Researcher: A methionine in a loop sits at the heart of this site on the Gfo/Idh/MocA-like oxidoreductase N-terminal domain-containing protein from Bacteroidales.

The target is: MGYKSFCCLLLLLTGNVSLRAQGIDDISPMAIYNIGLVGCDSIGVNVLKTFISTGEARCVAVFDEKTTLAESAEREITSIQDKAPLLYNDYCKMLDRRDLDIVLIAVSKEEQDKFFLKACEYDKNIYIEISQCLSPEEIQPLVDATHRMSGVVQVGRSSLGVNNMIARIKDFLSFLSGLKDKTSYPIESAVCLE

The starting nanobody, numbered sequentially along its chain, is: QLQLVESGGGLVQAGGSMRLSCAASGTIIDYTMGWHRQAPGKQRELVAKILDDFTVYDDSVKGRFTISRDNTKNTVYLQMNSLKVEDTAVYYCAAQSRRFPGEIYWGQGTQVTVSS

Modeller: That methionine is target M30, which the binder surrounds together with nearby I32. Every structure and binding outcome here comes from computation rather than experiment.

Researcher: The first candidate has L to I at position 51, F to S at 54 and Q to F at 96. Binder L51 and F54, in CDR2, rest against target I32 and R58, while Q96, in CDR3, hydrogen-bonds to target A31's backbone. Is it worth synthesizing?

Modeller: No, predicted binding is far worse, with no reliable pose. Losing the ring at 54 may contribute.

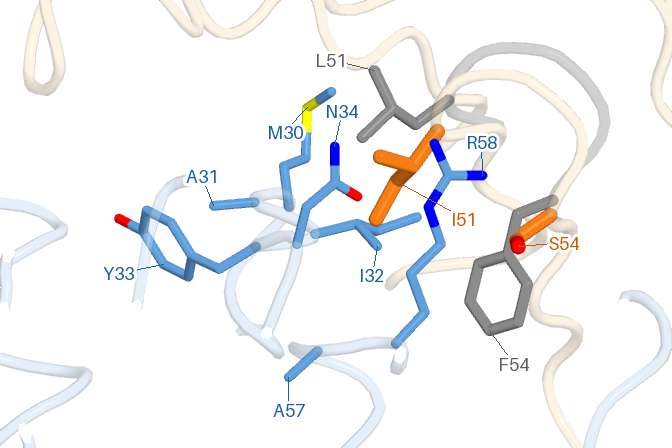
F to S at 54 and L to I at 51, old side chains gray and new orange, with target I32 and R58 in blue. Only one of the repeated predictions is pictured each time, with dashes for its possible hydrogen bonds; the description keeps to bonds found in a majority of the models.

Researcher: Does T to V at position 32, with F to Y at 54, weaken the interaction? Binder T32, in CDR1, touches target M30 and I32; F54 meets target I32 and R58.

Modeller: No, it is predicted to tighten, making this the current lead. Both positions keep their partners, though binder K49 loses its hydrogen bond to target M30. Valine may suit those nonpolar neighbours better, but either swap could be responsible.

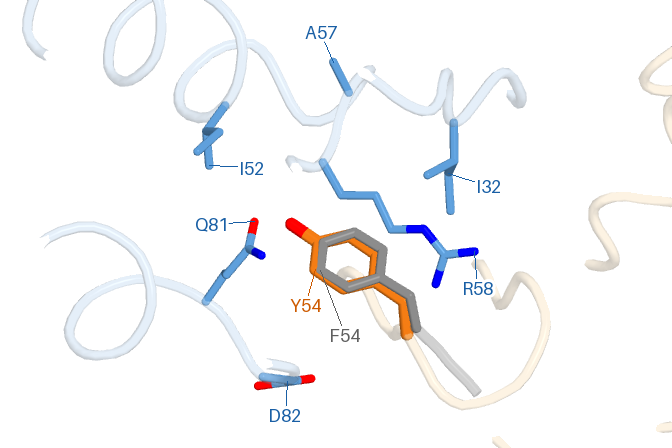
F to Y at 54, beside target I32 and R58.

Researcher: Imagine I to L at position 50 and R to L at 98. Binder I50 grazes target I32; binder R98 bonds to target D99's backbone and forms a salt bridge with D101. How would affinity compare?

Modeller: Far lower than the current lead's, by prediction, with no dependable pose. Leucine cannot pair with an aspartate, a plausible cause.

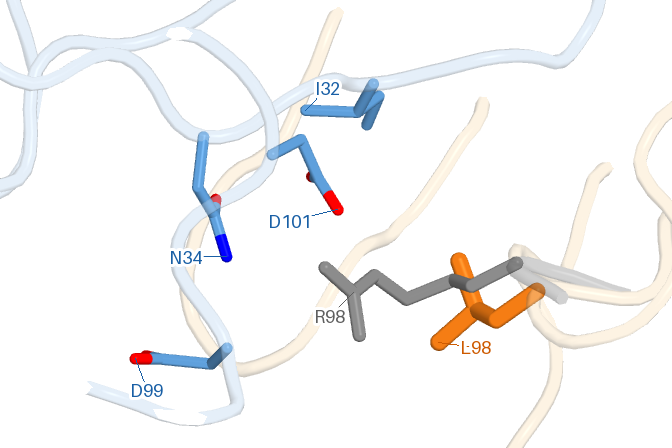
R to L at 98, near target D99 and D101.

Researcher: Is Y to P at position 54, with I to V at 104, worth making? Binder Y54 lies against target I32 and R58, and I104 against target M30.

Modeller: No, expect much weaker binding. Its placement is uncertain, but proline removes the aromatic surface and may distort CDR2.

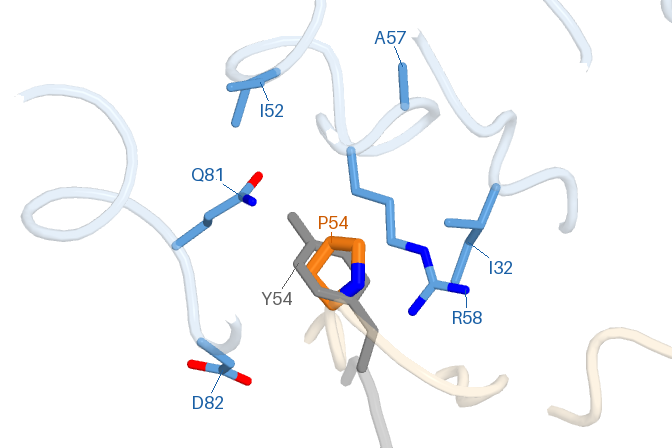
Y to P at 54, near target I32 and R58.

Researcher: Does Q to W at position 96, with P to R at 101, weaken binding? Binder Q96 contacts target M30 and A31; P101 only brushes target Y33, L176 and S177.

Modeller: No, the modelled interaction tightens, and this becomes the current lead. W96 loses the backbone hydrogen bond but adds packing with target Y33, while R101 bonds to the backbones of target F175 and K180. Either addition might explain the gain.

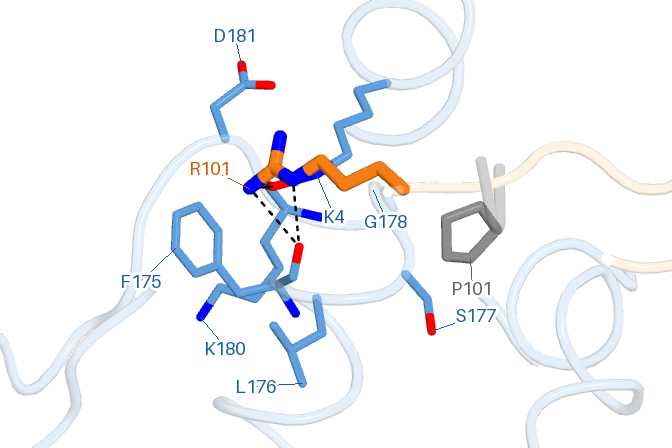
P to R at 101, with target F175, G178 and K180.

Researcher: Picture L to F at position 51, Y to G at 54 and R to Y at 101. The first two cover target I32 and R58; the third holds those backbone bonds. How does affinity compare?

Modeller: It is predicted to be far lower, and no clear pose emerges. Glycine offers no side chain for packing, and tyrosine may not replace arginine's bonds.

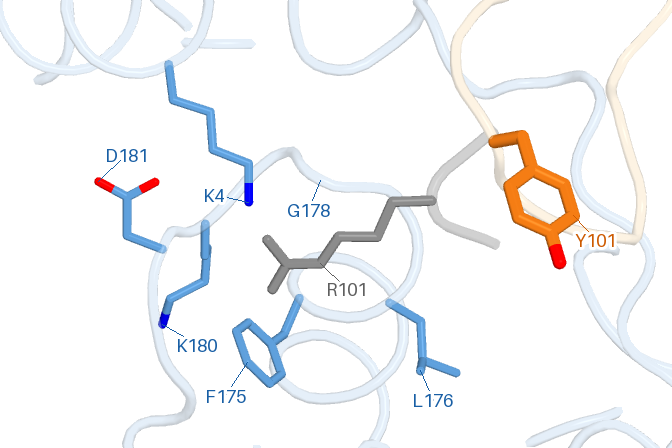
R to Y at 101, near target F175 and K180.

Researcher: Is R to K at position 98, with I to L at 104, worth synthesizing for tighter binding? The old residues engage target D99 and D101, and target M30, respectively.

Modeller: Probably not; computed binding looks unchanged, so the current lead stays. In a shifted pose, K98 keeps the salt bridge, loses the bond to target D99 and touches target Y33. L104 still meets target M30. Preserving charge and nonpolar bulk seems sufficient.

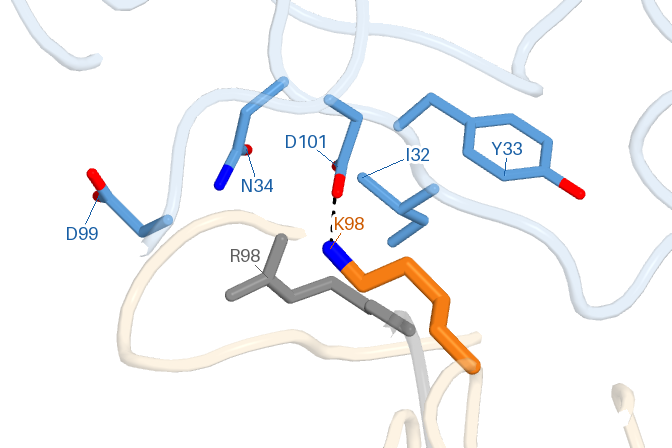
R to K at 98, with target Y33, D99 and D101.

Researcher: Does Y to P at position 54, with A to G at 94, weaken the interaction? Binder Y54 covers target I32 and R58, and A94 touches target M30.

Modeller: Yes, severely in the prediction, leaving no trustworthy pose. Both swaps remove packing surface, and proline at 54 is a suspect for the second time.

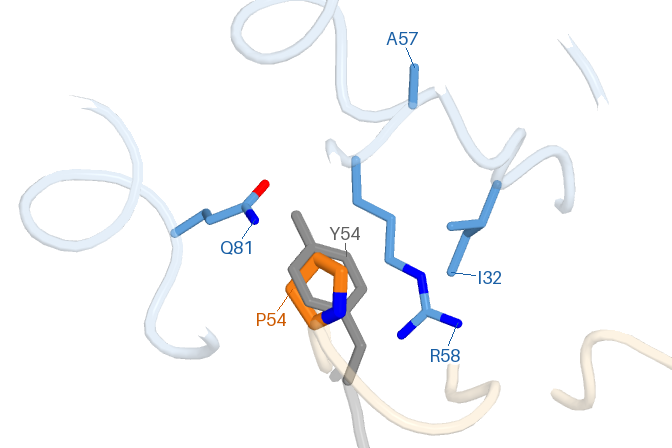
Y to P at 54, alongside target I32, R58 and Q81.

Researcher: Suppose we take L to N at position 51, R to Y at 98 and I to L at 104. These currently contact target I32 and R58, D99 and D101, and M30, respectively. Where does affinity land?

Modeller: Far lower, as modelled, with no settled pose. L104 is tolerated alongside K98, so suspicion falls on the polar residue at 51 or the lost charge at 98.

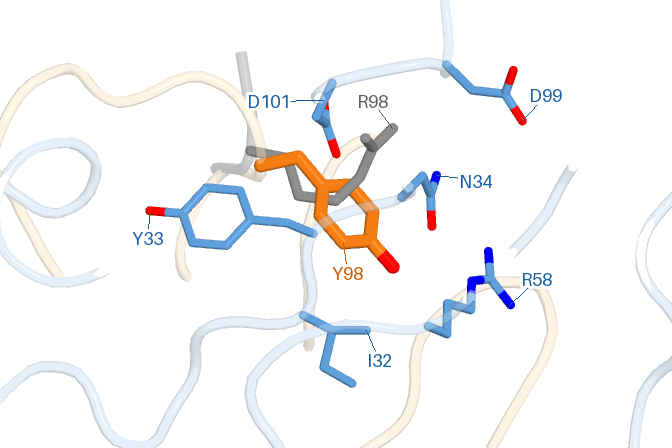
R to Y at 98, near target D99 and D101.

Researcher: Is D to T at position 52, with Y to W at 54, worth making? Binder D52 forms a salt bridge with target R58, which Y54 touches along with target I32.

Modeller: No, it is expected to bind worse. T52 makes a hydrogen bond in place of the salt bridge, and W54 additionally reaches target Q81 and K83. The wider contact may not repay the lost charge pairing.

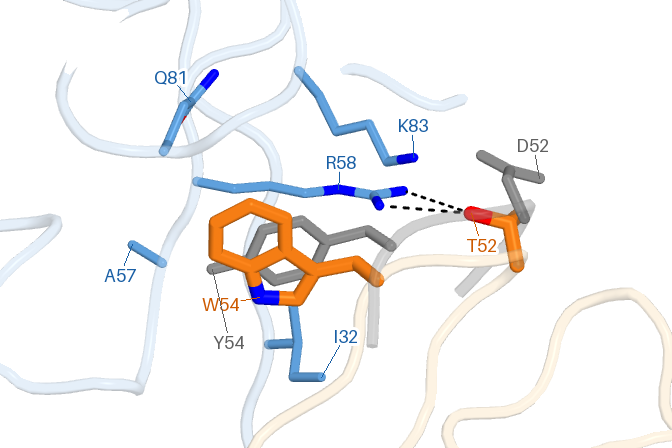
Y to W at 54 and D to T at 52, with target R58, Q81 and K83.

Researcher: Do T to A at position 55, W to A at 96 and R to P at 101 weaken binding? Binder T55 has no lasting contact, W96 touches target M30, A31 and Y33, and R101 bonds to target F175 and K180.

Modeller: No, predicted binding tightens, and this is now the current lead. The pose shifts: A96 touches only target M30, while P101 lies against target A31 and Y33 and bonds through its backbone to S28. A55 makes no steady contact. Perhaps the smaller residue at 96 lets proline take over the surface tryptophan covered.

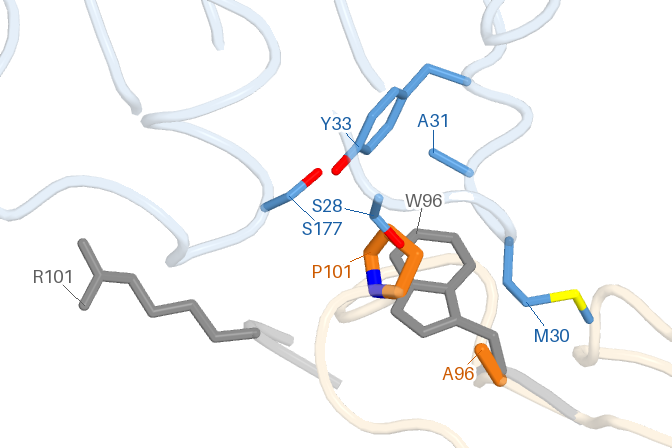
R to P at 101 and W to A at 96, with target S28, M30, A31 and Y33.

Researcher: Imagine Y to Q at position 54 and R to P at 98, replacing the ring on target I32 and R58 and the salt bridge to target D101. How would affinity compare?

Modeller: Computed affinity is far lower, with the pose unresolved. Giving up both aromatic packing and charge is the likely cost.

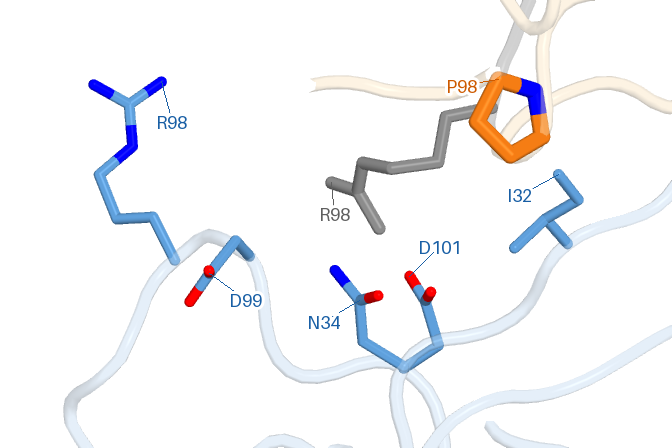
R to P at binder position 98, near target D99 and D101.

Researcher: Is a candidate with G to S at position 34, V to I at 56 and G to T at 102 worth synthesizing? These lightly touch target M30, I32 and G55, and S28 and S177, respectively.

Modeller: No, expect far weaker binding, without a credible pose. Such faint contacts don't explain it, though the glycines may allow a close approach or unusual backbone angles.

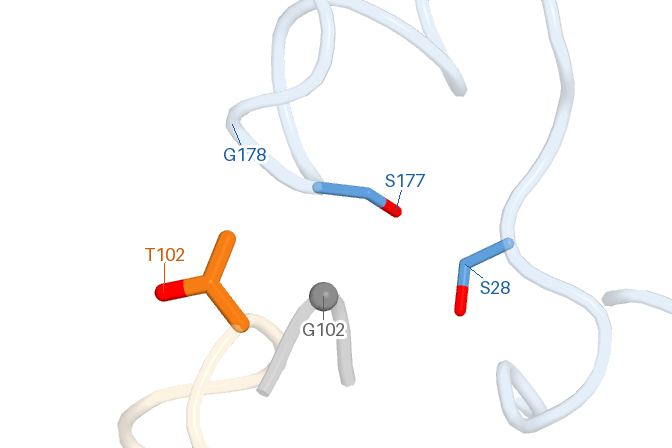
G to T at 102, near target S28 and S177.

Researcher: Do L to F at position 51, A to S at 96 and R to N at 99 weaken the interaction? Binder L51 meets target I32 and R58, A96 meets target M30, and R99 bonds to target R98's backbone.

Modeller: Yes, the modelled interaction weakens. The binder shifts, F51 loses target R58, N99 has no steady partner and P101 leaves target A31. S96 keeps target M30 and binder D53 gains a salt bridge to target R58, apparently too little compensation.

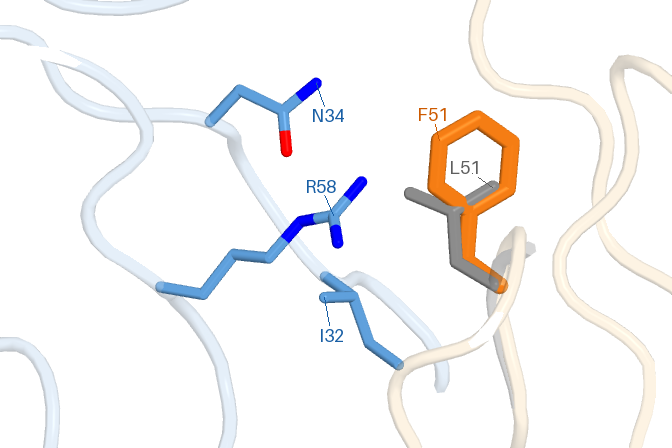
L to F at 51, with target I32, N34 and R58.

Researcher: Consider L to G at position 51 and G to S at 102. Binder L51 covers target I32 and R58; G102 skims target S28 and S177. What happens to affinity?

Modeller: It is predicted to fall sharply, and the binder cannot be placed reliably. Removing leucine probably leaves a gap, and serine may constrain CDR3.

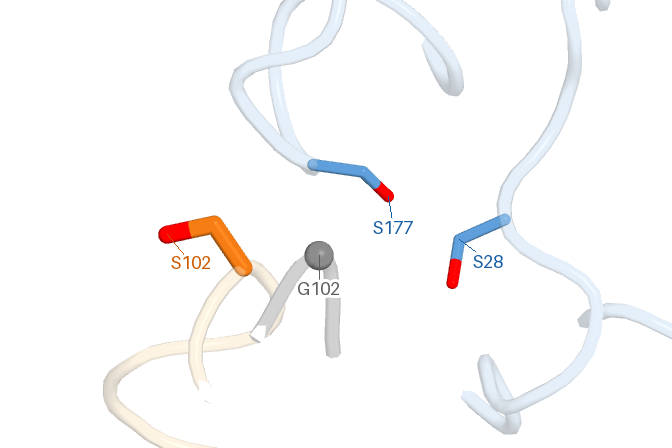
G to S at 102, beside target S28 and S177.

Researcher: Is G to T at position 34, with F to Y at 100, worth making? Binder G34 just reaches target M30, and F100 has no consistent contact.

Modeller: No, computed binding is far worse, with no convincing pose. Both candidates that enlarge position 34 fare badly, suggesting crowding near target M30, though neither isolates that swap.

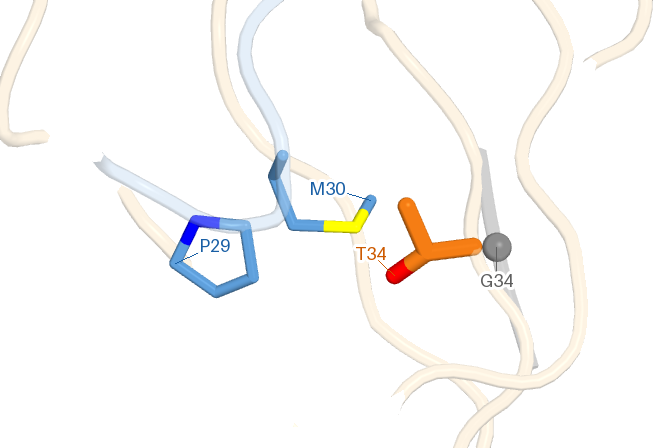
G to T at 34, near target P29 and M30.

Researcher: Does A to F at position 94, with I to M at 104, weaken binding? Both old residues touch target M30, and I104 also meets target P29.

Modeller: Yes, greatly, according to the prediction. Both replacements touch target M30, as binder W106 now does, but the pose moves. Binder V32 loses target M30, M104 misses target P29, and P101 loses target A31 and Y33. The bulky ring may push the surfaces out of register.

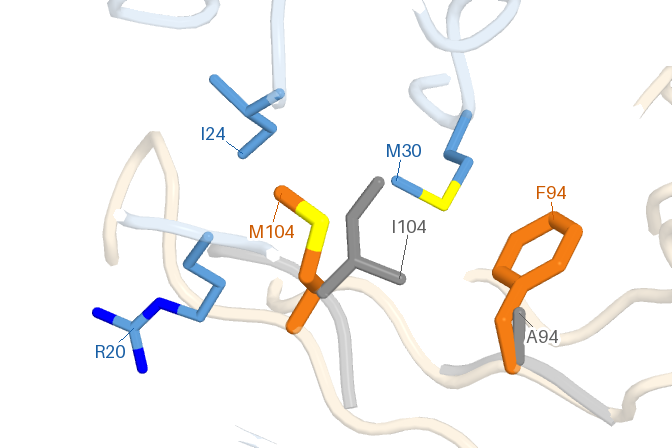
I to M at 104 and A to F at 94, with target R20, I24 and M30.

Researcher: Imagine A to M at position 94 and F to N at 100. Binder A94 sits against target M30, while F100 lacks a steady partner. How would affinity compare?

Modeller: Expected affinity is far lower, with no well-defined pose. Crowding at 94 would again fit, though an effect of position 100 on loop shape remains possible.

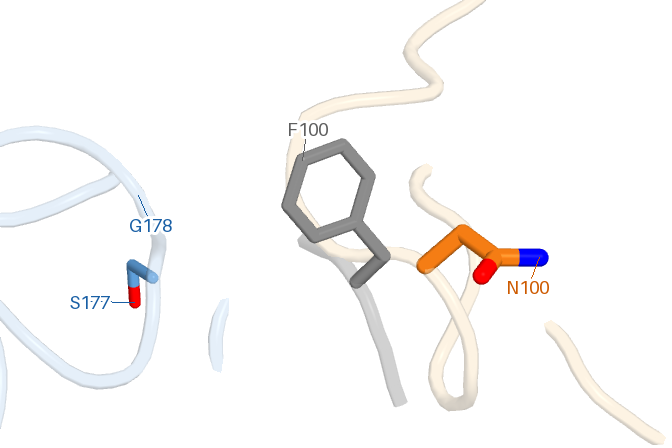
F to N at 100, near target S177 and G178.

Researcher: Which design ranks highest overall?

Modeller: The current lead, predicted to bind far better than the start. It carries T to V at position 32, F to Y at 54, T to A at 55 and Q to A at 96.

Its sequence is: QLQLVESGGGLVQAGGSMRLSCAASGTIIDYVMGWHRQAPGKQRELVAKILDDYAVYDDSVKGRFTISRDNTKNTVYLQMNSLKVEDTAVYYCAAASRRFPGEIYWGQGTQVTVSS

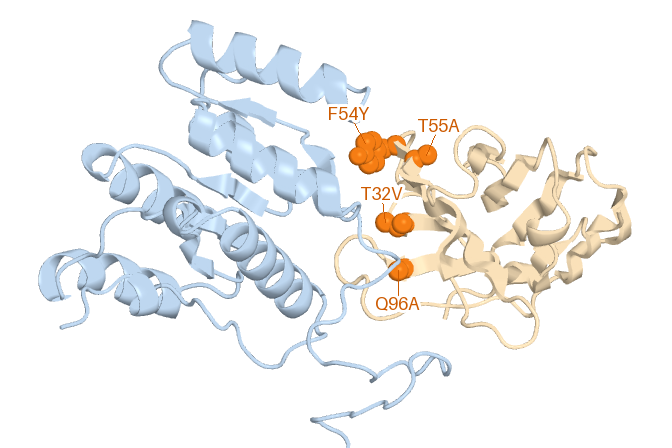
The whole complex, target pale blue and binder pale orange, with side chains that differ from the start as orange spheres.

Researcher: What does this target want from a binder?

Modeller: The predictions favor a snug nonpolar pocket for target M30, built from binder V32, A94, A96 and I104, with P101 covering target A31 and Y33. Over target I32 and R58, they favor leucine at 51 and an aromatic ring, here tyrosine, at 54.

Around that core, binder K49 bonds to the target backbone, acidic D52 and D53 pair with target R58 and K83, and a positive residue at 98 pairs with target D101. Binder R99 adds a backbone bond.

They disfavor bulk at 94, replacing the glycines at 34 and 102, and losing the ring at 54 or the charge at 98. Because every candidate combines swaps, each single-position preference remains an inference.